Q: The target is uridine kinase from Bacillales, possibly just one domain of it: MLCLQQVTNEIMKLYCSSDRRERPFIVAIDGLGGAGKTTFVKELVSMLENACTIHVLHIDDYIVESEKRYNTGYEEWYEYYYLQWDIAYIKYCFSKIHKDYQKLTLPFYNRETNTIINKQRVFPPNSILLIEGVFLQRHEWEQFYDYTVFLECSLEIRKERVLKRDSYIGDELAIMKKYKQRYWMAEQYYLEKESPLQKANIIWQSANISDY

The starting minibinder has 66 residues: LLEIIFSFLDAVEKNGGKITPASLREFRRKMKEYYKKEFGGDFDDDAFDDFFYKIFELILEYLKNR

This is the structural model for those sequences.
Amino acid sequence: MLCLQQVTNEIMKLYCSSDRRERPFIVAIDGLGGAGKTTFVKELVSMLENACTIHVLHIDDYIVESEKRYNTGYEEWYEYYYLQWDIAYIKYCFSKIHKDYQKLTLPFYNRETNTIINKQRVFPPNSILLIEGVFLQRHEWEQFYDYTVFLECSLEIRKERVLKRDSYIGDELAIMKKYKQRYWMAEQYYLEKESPLQKANIIWQSANISDY
Amino acid sequence: LLEIIFSFLDAVEKNGGKITPASLREFRRKMKEYYKKEFGGDFDDDAFDDFFYKIFELILEYLKNR
Repeated sequence: MLCLQQVTNEIMKLYCSSDRRERPFIVAIDGLGGAGKTTFVKELVSMLENACTIHVLHIDDYIVESEKRYNTGYEEWYEYYYLQWDIAYIKYCFSKIHKDYQKLTLPFYNRETNTIINKQRVFPPNSILLIEGVFLQRHEWEQFYDYTVFLECSLEIRKERVLKRDSYIGDELAIMKKYKQRYWMAEQYYLEKESPLQKANIIWQSANISDY
Repeated sequence: LLEIIFSFLDAVEKNGGKITPASLREFRRKMKEYYKKEFGGDFDDDAFDDFFYKIFELILEYLKNR
């Protein structure tokens, strides 16, 4: 079982040994919904930020407007896997990071207004870029990562987190139906289509993460 | 040994308190030269990496608490 320090050491070993002089070192933190990616990223940043220049990109900040990803006529899992992001445009954005562009305009999704706001981000060559999110190892994007971590967490634990988080909002049966039809079906599709557990450099077990 | 570590920490200070790939690569090179002179053998690369990254863990903790 790998500990977080061992993952940190692997990242630093590759960061040190790479001939990447004109772009950041890119680490993908992949995992299914509720796998503990936010906590993992927070702890990884805490270990590195005082020693290295670290930038974090949360892929969920770059989803499309709701009209393009809900009530489209497609099944909900298809909307979540294929329509939640402009996959081709994000591929283009990742390719620009590789071409030594110091300034990159990213289409930030504003949840309060349901609009896209173009924001400039800077990713210096002597930095580590952590990209965190779901479905990161889709074949359109995976070529751009220098190192990939997949956070594995059982569906039962992830299900408990979702139900506790959303229980104050609505009917538990309706929440469960939505999660099954939209999120868990898309996740199963991802696992079958892209085999992220076989492709990741490291599988990190998110076992026994309590609610505290 | 300490001289190599303090030289690296000085380089980190000169780089705005941040480790760069170049500074880390030079530190590792100097530590490998030290390790070879003290313990011998180029064929112990795995043992050297264990030694180096245990020291590096302490450096990261020092930099975190600074």

Where is the site?

A: It centres on two helical stretches of the target, Gln5 to Ser17 and Ser46 to Ala51, with nearby loop residues including Asp19, Cys52 and Asn126. All structures and binding effects here are predictions and may be mistaken.

Q: Is predicted binding impaired by changing the binder's Gly17 to Trp and Phe56 to Tyr?

A: Yes, impaired. Gly17 lies in a loop and Phe56 in the third helix. Neither version docks convincingly, so contacts offer no explanation. The starting design remains the parent sequence, on which the next change is made.

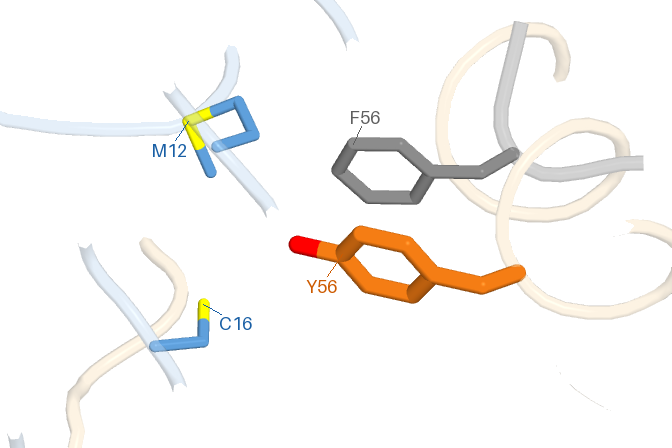
Phe56 to Tyr near target Met12 and Cys16, with the old side chain gray, the new one orange and target residues blue. These views use one predicted model apiece and draw its polar contacts as dashes; the text follows the consensus of the predictions, so the two can differ.

Q: How is binding affected by Glu57 to Tyr?

A: Positively, in the prediction. The binder now takes a definite position, with this third-helix tyrosine against target Gln5, Thr8 and Met47. A broad ring probably suits that uncharged patch better than a carboxylate. Tyr57 joins the parent sequence.

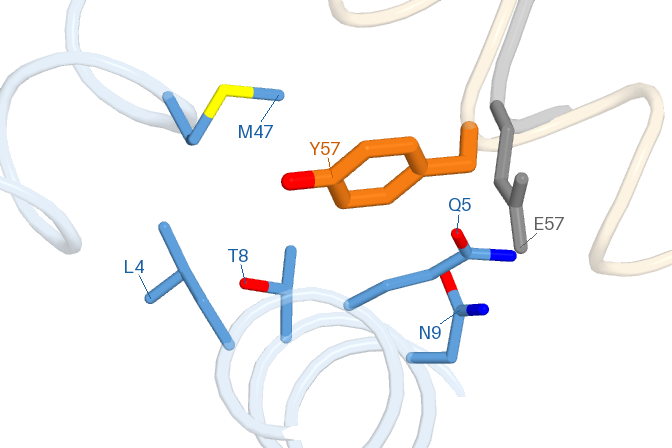
Glu57 to Tyr beside target Gln5, Thr8 and Met47.

Q: Describe how the variant with Lys18 to Ser and Tyr57 to Ser compares with the parent sequence.

A: It is predicted to bind far more weakly, with no reliable placement. In the parent, loop residue Lys18 hydrogen-bonds to the backbone of target Glu49 and Cys52. Serine is probably too short to replace either that reach or the ring at 57, but the two effects can't be separated.

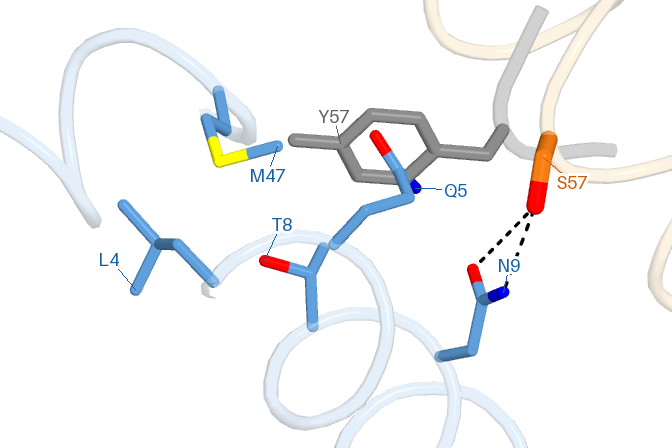
Tyr57 to Ser near target Gln5, Thr8 and Met47.

Q: Does Phe56 to Tyr on its own impair binding?

A: Yes, severely, according to the prediction. Phe56 rests against target Met12, and with tyrosine the docking becomes uncertain. The only addition is a hydroxyl, which may be crowded or lack a polar partner in this greasy spot.

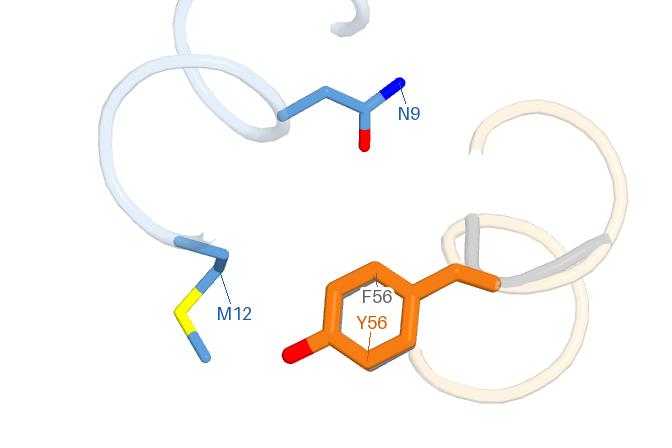
Phe56 to Tyr, overlaid on the earlier design's pose, near target Asn9 and Met12.

Q: What happens with Asp49 to Glu, Leu60 to Pro and Lys64 to Tyr, all in the third helix?

A: Predicted binding falls sharply, and no clear arrangement survives. In the parent, Asp49 forms a salt bridge with target Lys13, Leu60 grazes the area around target Met47, and Lys64 hydrogen-bonds to target Ser46. Proline tends to break helices, though any of the three could contribute.

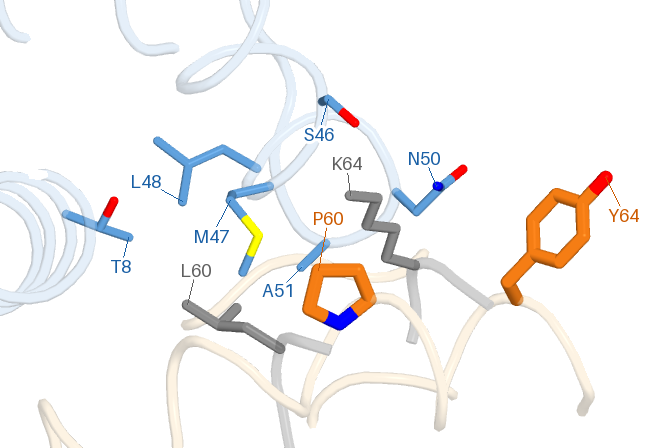
Lys64 to Tyr and Leu60 to Pro, overlaid on the earlier design's pose, near target Ser46, Met47 and Ala51.

Q: How does a variant with only Lys64 to Glu compare?

A: It is expected to bind more weakly, and its position is uncertain. Lysine lies along target Ser46 and Met47 while offering its amine to Ser46. Glutamate is shorter, oppositely charged and unable to donate that hydrogen bond, which may explain the loss.

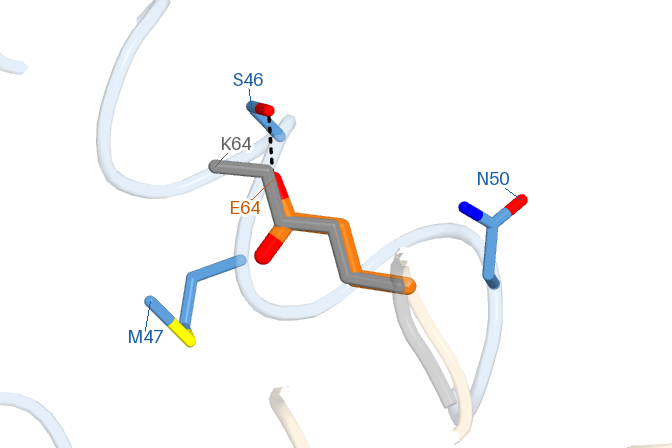
Lys64 to Glu near target Ser46, Met47 and Asn50.

Q: Is binding impaired by Tyr53 to His with Tyr57 to Lys?

A: Yes, heavily, in the prediction, and the binder has no dependable placement. Tyr53, also in the third helix, lies against target Asn9 and Lys13 in the parent. Lysine at 57 replaces a flat ring with a flexible, charged chain, a plausible cause, but histidine's share is unknown.

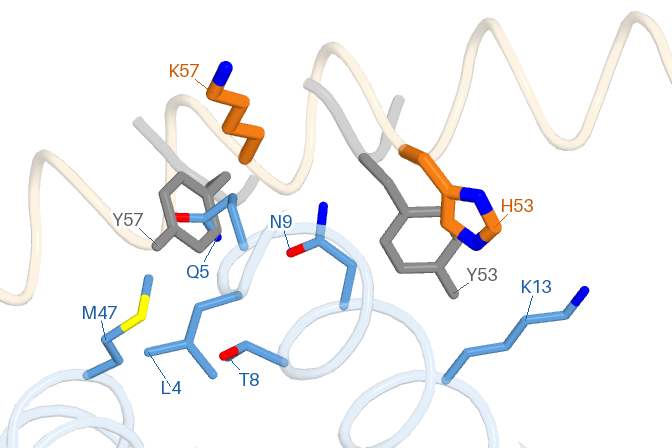
Tyr57 to Lys and Tyr53 to His near target Gln5, Thr8, Asn9, Lys13 and Met47.

Q: How is binding affected by Glu61 to Asp?

A: It isn't, really, as modelled. The shorter third-helix side chain loses its contact with target Met47, while small gains and losses appear elsewhere. Glutamate seems to contribute little here, and the parent stays as it is.

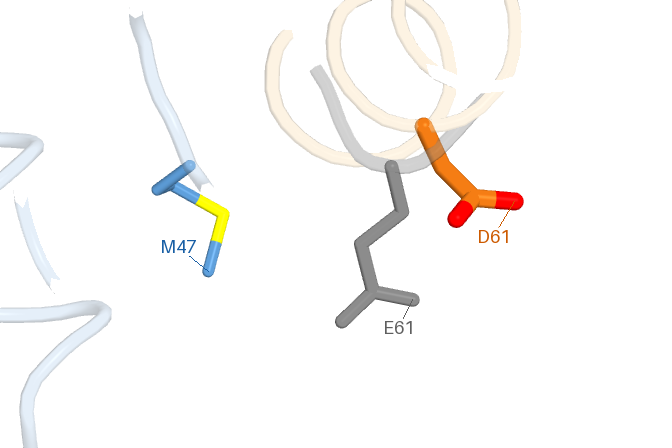
Glu61 to Asp near target Met47.

Q: Describe how the Tyr57 to Arg variant binds relative to the parent.

A: More weakly, by prediction, with no settled position. Arginine is large and has a flat end, yet doesn't reproduce the fit against target Gln5, Thr8 and Met47. Size alone appears insufficient, and charge of either sign seems unwelcome.

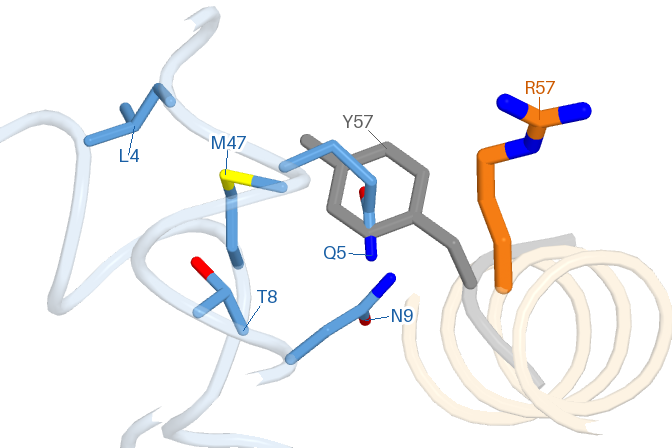
Tyr57 to Arg near target Gln5, Thr8 and Met47.

Q: Does Leu24 to Gly, in the second helix, impair binding?

A: Not at all; predicted binding is enhanced. Leucine presses against target Cys16, whereas glycine only brushes it. Binder Ile19 now reaches target Met12 and forms a backbone hydrogen bond with target Tyr15, and binder Pro21 meets target Asn126, although Tyr53 loses a backbone hydrogen bond to target Asn9. Removing bulk may let the loop settle closer. Gly24 is carried forward.

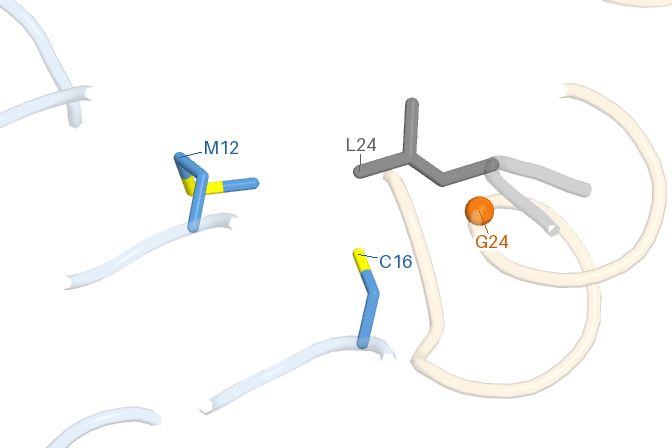
Leu24 to Gly near target Met12 and Cys16.

Q: What is the effect of Lys18 to Arg?

A: Essentially none is predicted. Arginine makes the same hydrogen bonds to the backbone of target Glu49 and Cys52, and likewise leans on Cys52. Either long, positive donor seems to serve, and the parent keeps lysine.

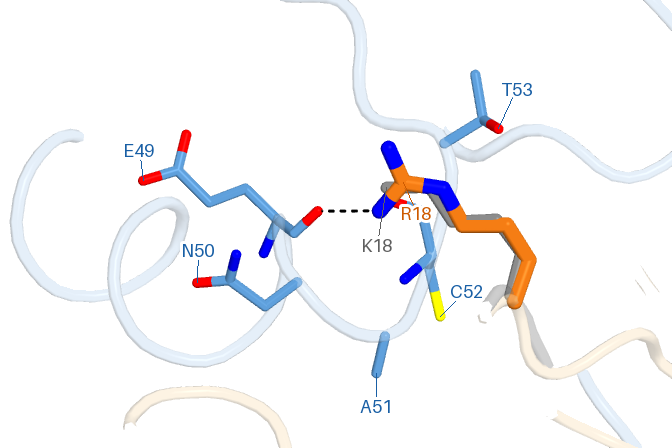
Lys18 to Arg beside target Glu49 and Cys52.

Q: How does the variant with Tyr57 to Trp and Glu61 to Leu compare?

A: It is predicted to bind more tightly. Tryptophan covers the same target residues as tyrosine, while leucine sits against target Met47, which glutamate by now only skims. A nonpolar side chain is a natural partner for methionine, though this step alone can't assign the credit. Both changes enter the parent sequence.

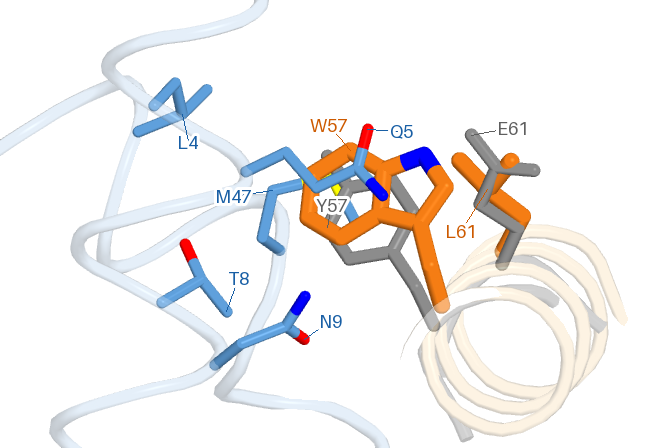
Tyr57 to Trp and Glu61 to Leu beside target Gln5, Thr8 and Met47.

Q: Is binding impaired by Phe6 to Leu with Trp57 to Tyr?

A: No, it's predicted to be preserved. Position 6, in the first helix, has no lasting contact with the target either way, and both rings at 57 cover the same patch. Neither change is kept.

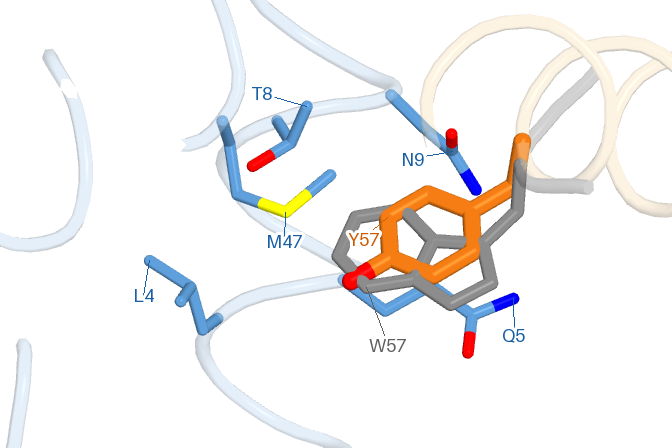
Trp57 to Tyr beside target Gln5, Thr8 and Met47.

Q: How is binding affected by Pro21 to Lys, Gly24 to Ile and Trp57 to Ile?

A: Very negatively, in the prediction, with no trustworthy docking. In the parent, Pro21 of the second helix nestles against target Tyr15, Cys16 and Asn126. This variant replaces that compact ring, restores bulk at 24 and removes the aromatic at 57, so there are several possible causes.

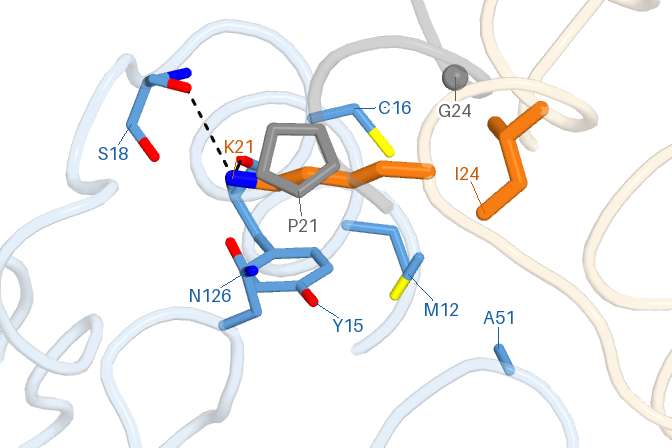
Pro21 to Lys and Gly24 to Ile near target Tyr15, Cys16 and Asn126.

Q: Describe how a variant with only Trp57 to Tyr binds.

A: About as the parent does, by prediction, with the same contacts to target Gln5, Thr8 and Met47. Since this variant has Leu61 without tryptophan, it points to leucine as the source of their earlier joint gain. The parent retains Trp57.

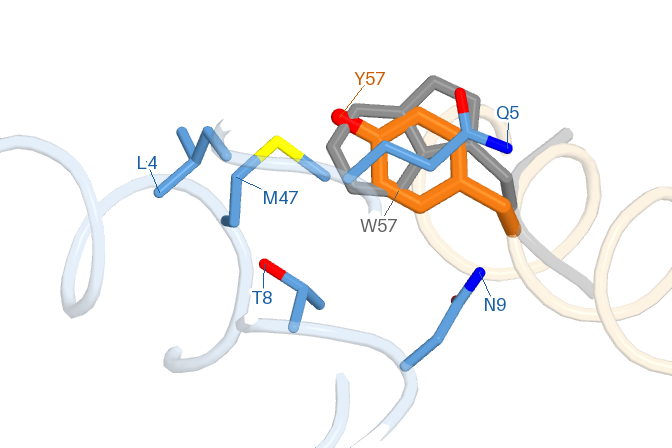
Trp57 to Tyr near target Gln5, Thr8 and Met47.

Q: Does Lys64 to Phe impair binding?

A: Yes, greatly, as modelled. The ring still touches target Ser46 and Met47, and the backbone hydrogen bond to target Asn50 persists, but the hydrogen bond to Ser46 is gone. Binder Pro21 and Arg25 also lose hold of target Cys16. As with glutamate, the missing amine may matter, and the ring may shift the whole binder.

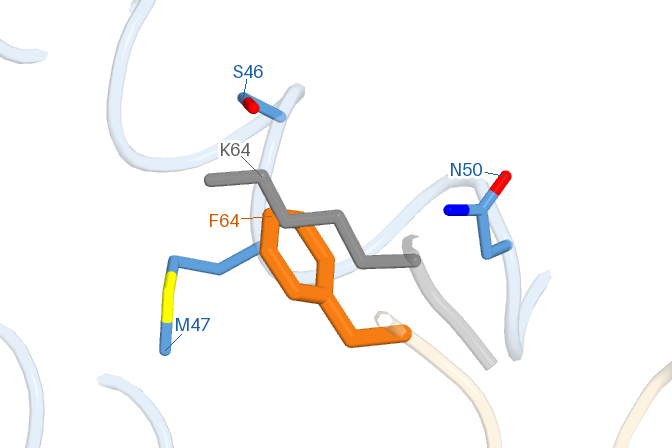
Lys64 to Phe beside target Ser46, Met47 and Asn50.

Q: How is binding affected by Tyr53 to Asp, Lys54 to Asn and Trp57 to Tyr?

A: Positively, in the prediction. Asp53 gives up tyrosine's contact with target Lys13 but stays against target Asn9 and gains a backbone hydrogen bond to it. Asn54 hydrogen-bonds to target Gln5, where lysine had no stable partner. Binder Arg28 comes near target Lys13, a possible repulsion. The swap at 57 was neutral alone, so the gain probably comes from 53, 54 or both. All three changes are kept.

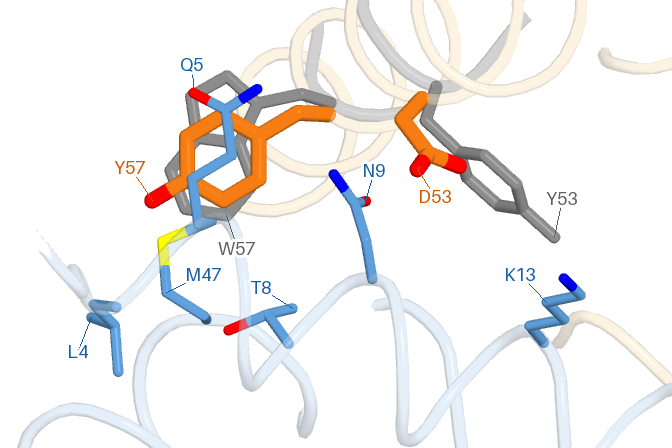
Trp57 to Tyr and Tyr53 to Asp near target Gln5, Thr8, Asn9, Lys13 and Met47.

Q: Which design is best overall?

A: That last variant, which carries Gly24, Asp53, Asn54, Tyr57 and Leu61. It has a confidently modelled interface and is predicted to bind far better than the starting design: LLEIIFSFLDAVEKNGGKITPASGREFRRKMKEYYKKEFGGDFDDDAFDDFFDNIFYLILLYLKNR

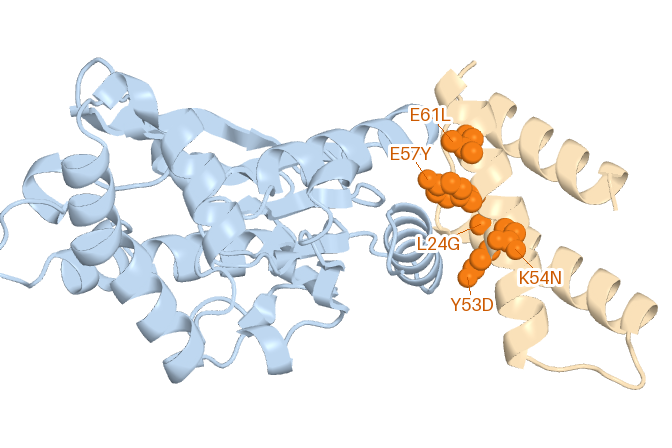
The final complex, with the target pale blue, the binder pale orange and side chains that differ from the start as orange spheres.

Q: What does this target want from a binder?

A: Along the binder's third helix, the predictions favor Tyr or Trp at 57 over target Gln5, Thr8 and Met47, Phe56 against target Met12, and nonpolar Leu61 against Met47. Polar groups flank that core: Lys64 donates to target Ser46, while Asp53 and Asn54, supported only as a pair, meet target Asn9 and Gln5.

In the loop and second helix, they favor Lys or Arg at 18 for the target backbone near Glu49, and glycine over leucine at 24. Ile19, Pro21 and Arg25 hold the area around target Tyr15 and Cys16, with Arg25 also forming a salt bridge to target Asp19, though none was changed alone.

They argue against charge at 57, an added hydroxyl at 56, and an acid or aromatic ring at 64. Proline within the third helix is a likely hazard too, although it appears only alongside other changes.